# Designing a minibinder for a Pyrobaculum AIG2-like protein

The starting design was a 66-residue helical minibinder, modelled against a gamma-glutamylcyclotransferase AIG2-like domain-containing protein from Pyrobaculum.

Target sequence: MPYLFVYGTLKSGCGNHRYLKNAQFLGEAEVEGYTLIGVIIPYAVEAPGCKVKGELYRVSQEELEAIDQLEIPAGYARVEVEARTPWGAYKAWMYAYPERRGRCARESYNCE

Starting binder: SKEKRERKKKEYLAIAKKYHPDNPEFQKTVEKILEGPGMDEELLIFVRKYSNSPKAIAEFEAVAAE

Backbone model:
């Protein structure tokens, strides 16, 4: 079963978390090499030396396909990343925007 | 430029009112996004997810391409 790292509206307590209602929460995680742009609807972009904080889930292929239908038409690309937790690193999917930044912006998003 | 940013903001808000006149939450969210650092990109992500109008989305995309 694939792993999914989420940093935006899919996070626990946020507006699209319903897509993960049957997924297994594995804990908080970080992804290096990205930064978050946007305040209302965040999007991760490549940014060397930066990081994004979020949540790691184990998901079914069906769940991943359903989330693709939310994210891909909106303009995100699904990319493979290393999600780091206190217990180890996981090869995981993440939805990112195809852009590159030279400076760090935000590391985390809060939907409240 | 500051002038181009202000013109785009007016155009985006007009599109939001044109296609979602009875949805003040949608219009307010567009305003909030336009005040922030993401602007065009964040706005397009938002409207693609929540507009329900292909015509509205196309108009937003045209303004973003200016």
């Amino acid at each position: 079963m694939p792993y999914l790292f989420v940093y935006g509206t899919l996070k626990s307590g946020c507006g699209n978390h319903r897509y993960l209602k049957n997924a297994q929460f594995l804990g908080e995680a970080e992804v290096e090499g990205y930064t978050l742009i946007g305040v209302i609807i965040p999007y991760a972009v490549e940014a060397p030396g930066c990081k994004v904080k979020g949540e790691l889930y184990r998901v079914s292929q069906e769940e991943l396909e359903a989330i693709d239908q939310l994210e891909i038409p909106a303009g995100y690309a699904r990319v493979e990343v290393e999600a780091r937790t206190p217990w180890g690193a996981y090869k995981a999917w993440m939805y990112a925007y195809p852009e590159r930044r030279g400076r760090c912006a935000r590391e985390s998003y809060n939907c409240e | 430029s500051k002038e181009k940013r202000e013109r785009k903001k007016k155009e985006y808000l007009a599109i939001a009112k044109k296609y979602h006149p009875d949805n003040p939450e949608f219009q307010k969210t567009v305003e909030k996004i336009l005040e922030g650092p993401g602007m065009d990109e964040e706005l397009l992500i938002f409207v693609r997810k929540y507009s329900n109008s292909p015509k509205a989305i196309a108009e937003f995309e045209a303004v973003a391409a200016e």

Every structure and binding effect described here was computed rather than measured. Target residues are always labelled as such; all others belong to the binder.

Helix 3 supplied most of the starting interface. Its E42 hydrogen-bonded to the backbone of the target's V39, I40 and I41 loop, while I45 lay against target I41, Y43, Y76 and Y97. E41 met target Y43 and Y97, F46 touched target I41, R48 hydrogen-bonded to the backbone of target A74, and K49 formed a salt bridge with target E71. From helix 2, K32 and I33 rested on target I40, and P37 in the following loop touched target V39.

## Mutant 1

I33V + E41D + F46H was inferior by the score to the incumbent, the best design so far, which here was the starting one. It shortened the side chains facing target I40, Y43 and Y97 and put a polar ring where phenylalanine had met target I41. Poorer packing was plausible, but no reliable complex emerged to show it.

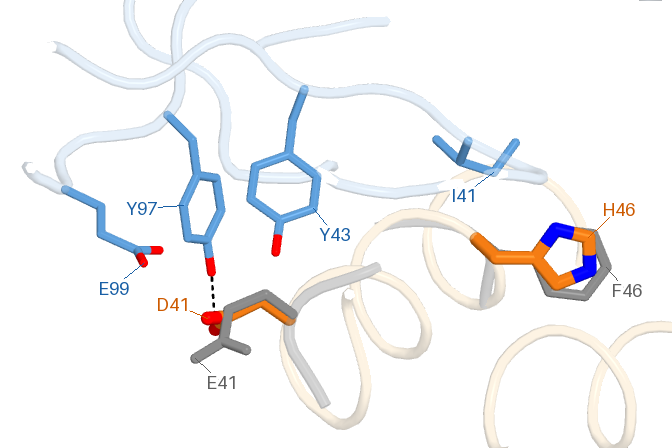
E41D and F46H near target I41, Y43, Y97 and E99, with old side chains gray, new ones orange and target residues blue. In every panel, a dashed line is a polar contact in that particular model; the text follows the consensus of the predictions, so the two can differ.

## Mutant 2

E41L + E42R + I45Q brought a large predicted loss. The binder's placement became uncertain, so the cause could only be inferred. Arginine cannot accept hydrogen bonds from the target backbone as glutamate can, and glutamine put a polar amide at a position that had faced hydrophobic side chains.

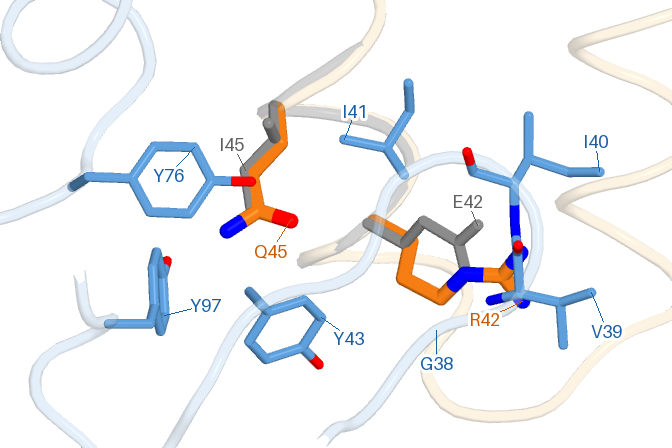
E42R and I45Q overlaid on the incumbent's pose, with target V39, I40, I41 and Y76.

## Mutant 3

With P37L + G38I + E42Y + Y50Q, predicted binding was much weaker. No dependable pose was found. Tyrosine probably could not reproduce E42's hydrogen bonds to the target loop, and replacing both proline and glycine may have reshaped the turn into helix 3.

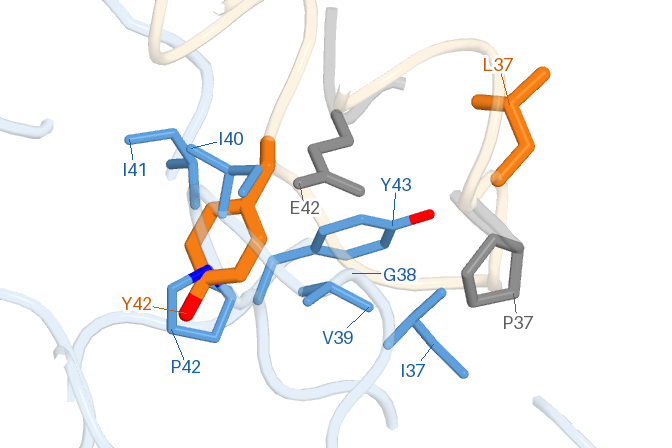
E42Y and P37L on the incumbent's pose, beside target residues I37 through Y43.

## Mutant 4

E42V + F46N was computed to be strongly unfavorable. Both original residues had touched target I41, with E42 also bonding to its backbone. Valine has no side-chain acceptor and asparagine offers little hydrophobic surface, so either could have been responsible; the new contacts remained unresolved.

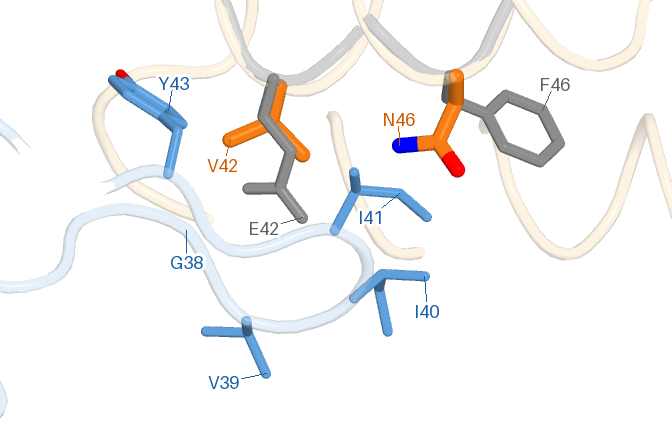
E42V and F46N superimposed on the incumbent's pose, near target V39, I40 and I41.

## Mutant 5

F46I + R48A + Y50F was far inferior by the score. It removed the aromatic ring against target I41, the side chain bonded to target A74, and the hydroxyl of a tyrosine that had grazed target N16. Without a trustworthy pose, their contributions could not be untangled.

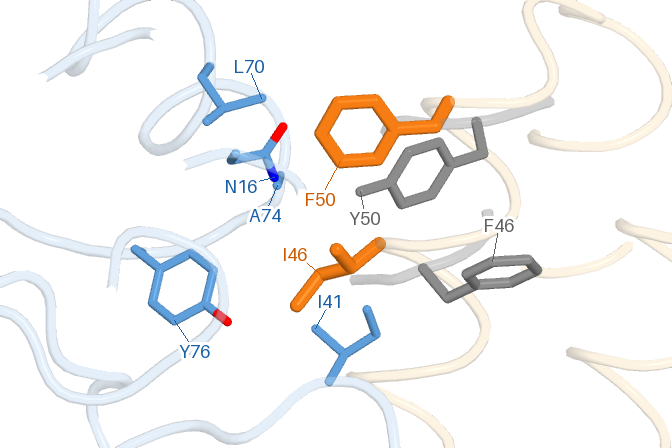
Y50F and F46I on the incumbent's pose, with target N16, I41 and A74.

## Mutant 6

For K32N + P37Y + I45G + Y50S, the predicted loss was large. The model settled on no clear arrangement. I45G was a likely contributor, since glycine would leave a gap against target I41 and the neighboring tyrosines, and it also tends to destabilize helices.

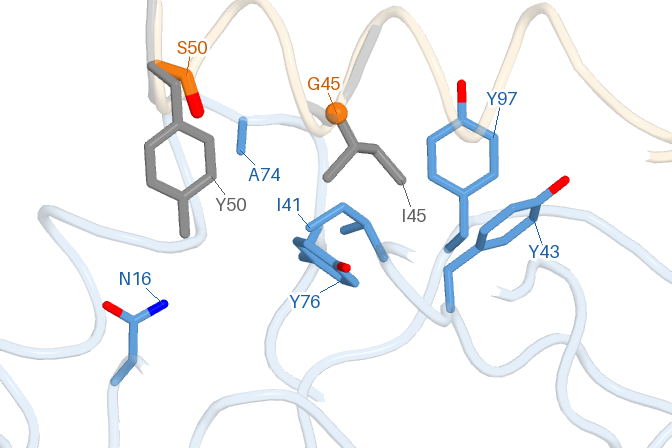
I45G and Y50S overlaid on the incumbent's pose, with target N16, I41, Y43, Y76 and Y97.

## Mutant 7

K32E + E41K made predicted binding much weaker. E41 had sat near the similarly charged target E99, so lysine might have seemed a better partner, yet the mutant could not be placed reliably. The old contacts did not explain this, and the charge reversal beside target I40 may also have mattered.

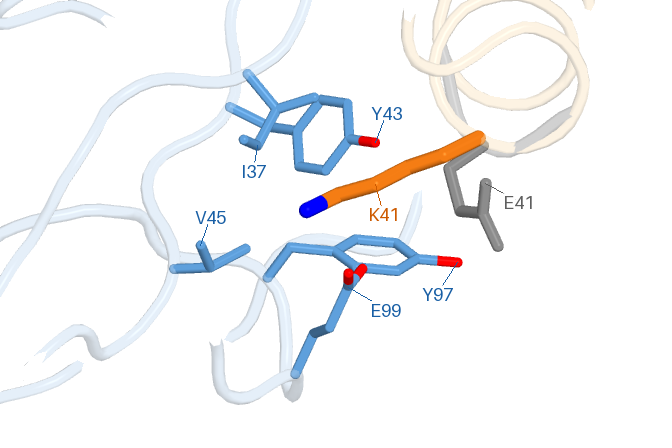
E41K on the incumbent's pose, near target Y43, Y97 and E99.

## Mutant 8

D22N + P37E + N52D was about level by the score, and the incumbent stayed. Position 37 traded its contact with target V39 for salt bridges to target R101 and R103, while the other sites made no lasting contact. Exposed salt bridges compete with water, which may be why these brought no net benefit.

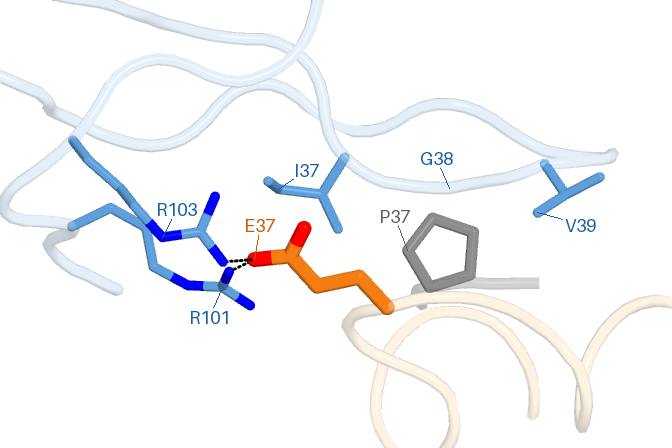
P37E with target V39, R101 and R103.

## Mutant 9

I33V + E41L + R48Q + Y50Q was computed to be highly unfavorable. Leucine removed the negative charge near target E99, but the arginine bonded to target A74 disappeared too, as did the tyrosine near target N16. Those removals may have dominated, though no credible complex was available to check.

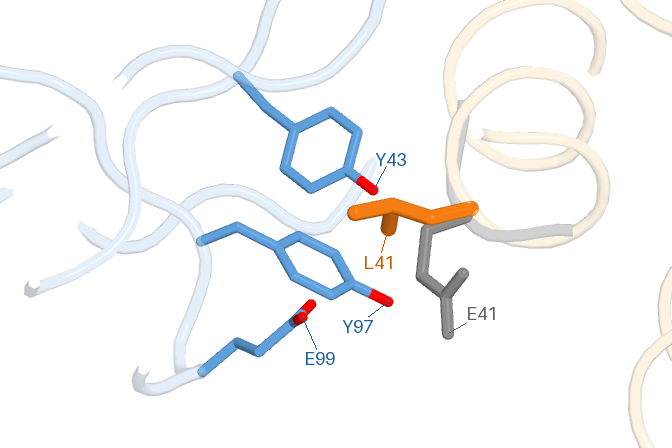
E41L superimposed on the incumbent's pose, with target Y43, Y97 and E99.

## Mutant 10

E41W + E42Y + I45Y + K49M produced a steep predicted loss. Its binding geometry was uncertain. Three bulky aromatics on the contact face of helix 3 may have crowded the target, and the carboxylate that had held the target loop was gone.

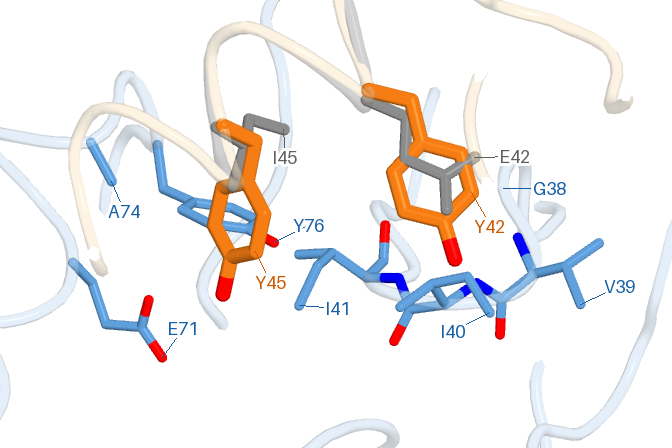
E42Y and I45Y on the incumbent's pose, near target V39, I40, I41 and Y76.

## Mutant 11

Predicted binding was weaker for G38Y + E41A + F46S. The new tyrosine rested against target I37 and G38, but alanine hardly reached target Y43 and Y97, and serine only brushed target I41. P37 also left target V39. The added loop packing apparently could not repay these losses.

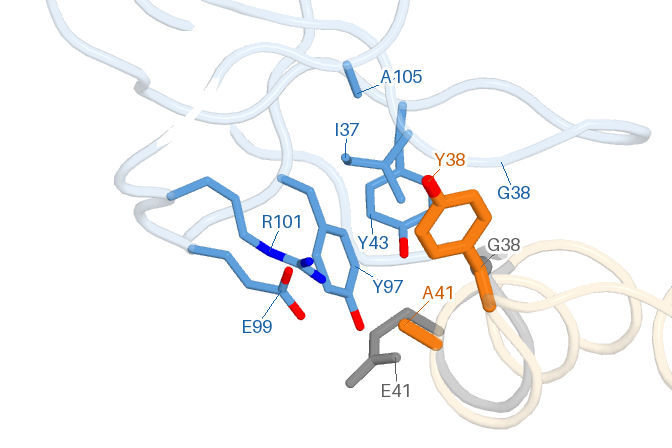
G38Y and E41A with target I37, G38, Y43 and Y97.

## Mutant 12

F46L + K49T was inferior by the score. Lysine had stretched across target L70 and A74 to reach target E71. The short, branched threonine probably covered less of that surface, and leucine may have fitted target I41 less well, but the pose was too uncertain to tell.

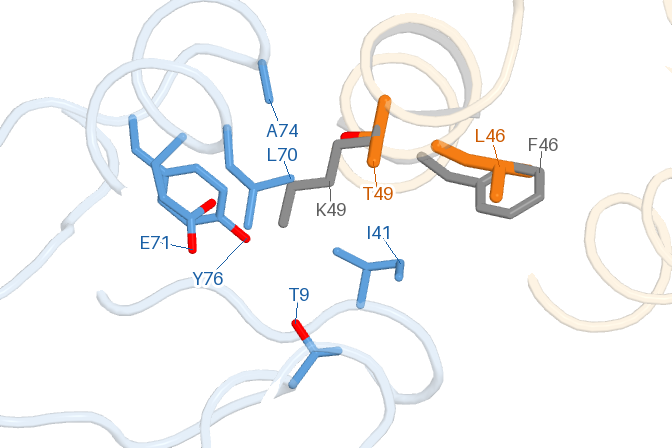
K49T and F46L overlaid on the incumbent's pose, with target I41, L70, E71 and A74.

## Mutant 13

Q27L + K32E + G38D + L43I was computed to be unfavorable. D38 gained packing with target I37 and a salt bridge to target R101, and E32 still touched target I40. However, P37 lost target V39, and R48 lost its hydrogen bond to target A74. Positions 27 and 43 lay off the interface, so any effect from them was presumably indirect.

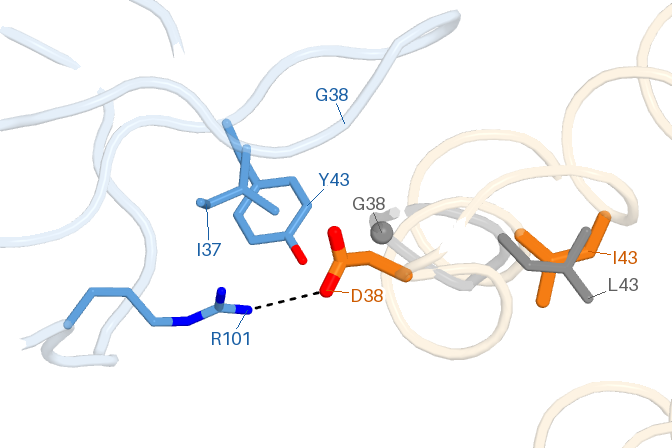
G38D and L43I with target I37, G38, Y43 and R101.

## Mutant 14

P37E + G38D + K49M delivered a predicted gain and became the incumbent. Methionine gave up the salt bridge to target E71 but kept target L70 and A74 and added target Y76, suggesting that a flexible nonpolar chain suited this patch. D38 again paired with target R101, while E37 had no persistent partner. Each substitution had already appeared in a level or losing mutant, so the accompanying changes evidently mattered.

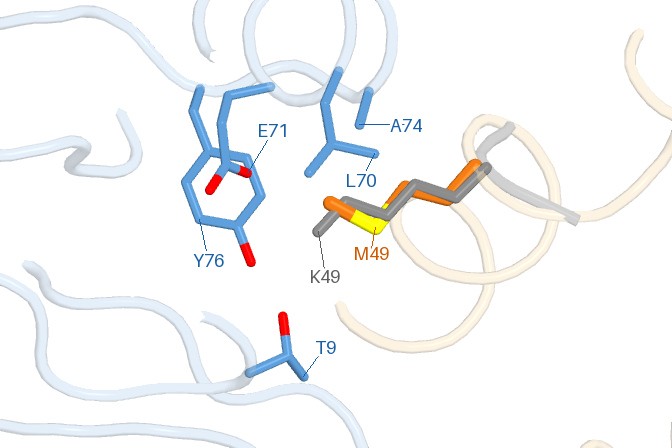
K49M among target L70, E71, A74 and Y76.

## Mutant 15

T29N + M39F + D40E + A62R was superior by the score, and all four substitutions were carried forward. Only N29 contacted the target, settling onto target I40, which threonine had merely skimmed. Elsewhere, F46 gained target I40 and M49 gained target I41, while D38 left target I37. A closer fit around the target's I40 and I41 may explain the result, though no single substitution could be credited.

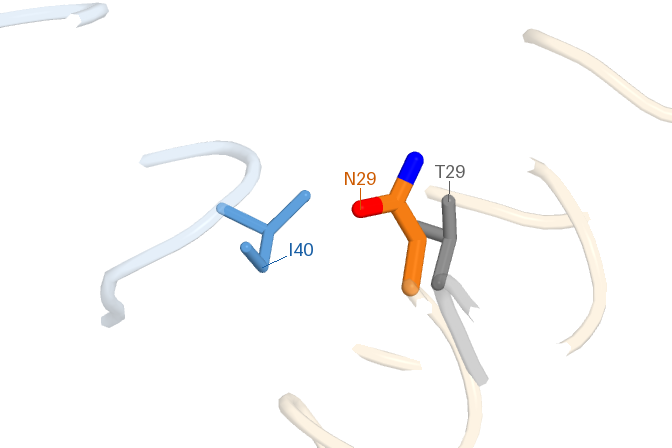
T29N beside target I40.

## Mutant 16

D38W + M49F made predicted binding far weaker than the new incumbent's. Tryptophan lay against target I37 and R101 but could not keep the salt bridge, although E37 gained one with target R103. Phenylalanine touched the same residues as methionine, yet neighboring Y50 lost the hydrogen bond it had by now formed with target N16 and leaned on target I41. The added bulk may have disturbed the fit.

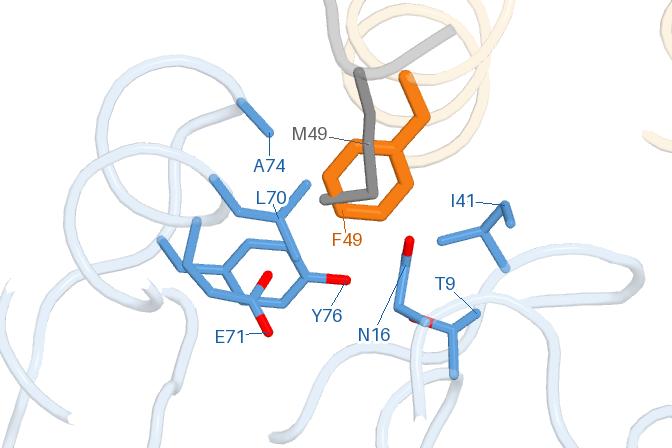
M49F with target N16, I41, L70 and A74.

## Mutant 17

D38W + L44F + M49K + Y50A gave a large predicted loss. Lysine restored the salt bridge to target E71 but gave up target I41, and position 44 remained peripheral. Also lost were D38's salt bridge to target R101, Y50's hydrogen bond to target N16 and R48's to target A74. Together these probably outweighed the new contacts.

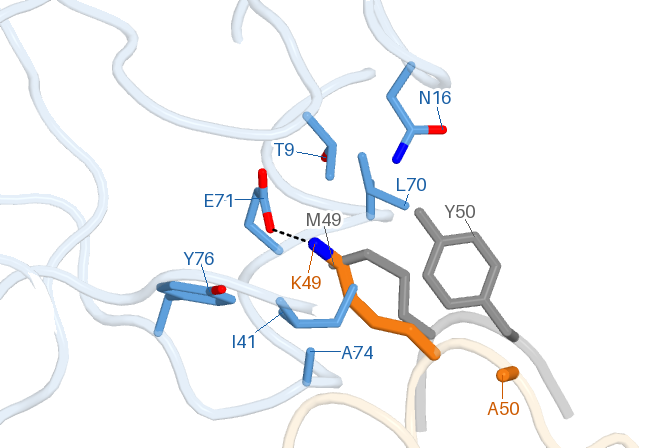
M49K and Y50A with target N16, I41, L70 and E71.

## Mutant 18

E41P + F46Y was computed to be favorable and replaced the incumbent. Proline stayed against target Y43 and Y97, shedding a negative charge along with a hydrogen bond to target Y97. Its place near the start of helix 3, where proline is often tolerated, may have helped. Y46 preserved the aromatic contact with target I40 and I41, and I45 gained target A74, although D38 now sat near the like charge of target E99. Neither substitution was tested alone.

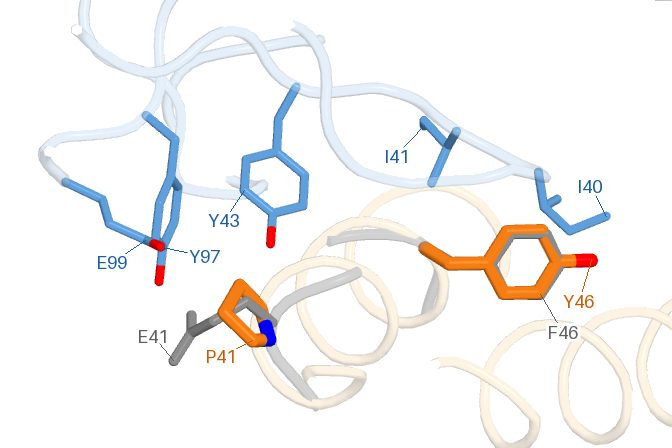
E41P and F46Y with target I40, I41, Y43, Y97 and E99.

## What the predictions favor

Mutant 18 was the best design overall, far superior to the start by the score and with a confidently predicted interface. It carried T29N + P37E + G38D + M39F + D40E + E41P + F46Y + K49M + A62R.

Final binder: SKEKRERKKKEYLAIAKKYHPDNPEFQKNVEKILEGEDFEPELLIYVRMYSNSPKAIAEFERVAAE

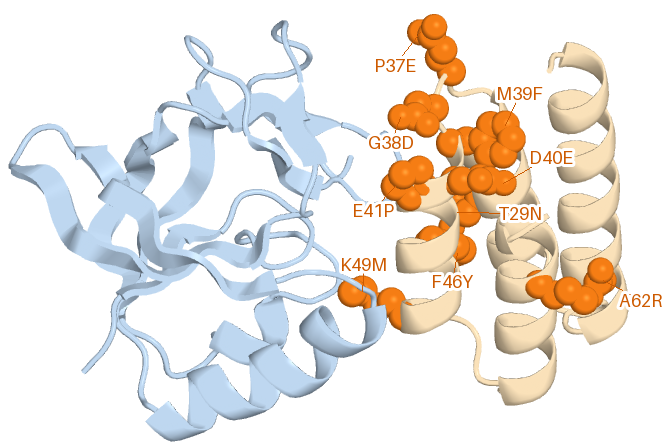
The final complex, with the target pale blue, the binder pale orange and side chains that differ from the start as orange spheres.

Against this target, the predictions favor a helix that combines hydrogen bonds to the target's backbone with closely fitted hydrophobic packing. At its center, glutamate at 42 engages the target's V39 to I41 loop, and isoleucine at 45 fits among target I41, Y43, Y76 and Y97. Arginine at 48 and tyrosine at 50 add hydrogen bonds to target A74 and N16. Every mutant that replaced any of these four suffered a large predicted loss, although always alongside other substitutions.

Around that core, the favored pattern is phenylalanine or tyrosine at 46, methionine at 49 against target I41, L70 and A74, and proline at 41 against target Y43 and Y97. N29, K32 and I33 cover target I40, and aspartate at 38 pairs with target R101. These preferences come from combinations, so each remains tentative on its own.

The predictions argue against bulky residues at 38, small or aliphatic ones at 46, and crowding helix 3 with extra aromatic rings. They also discourage adding peripheral salt bridges at the expense of the central packing and hydrogen bonds.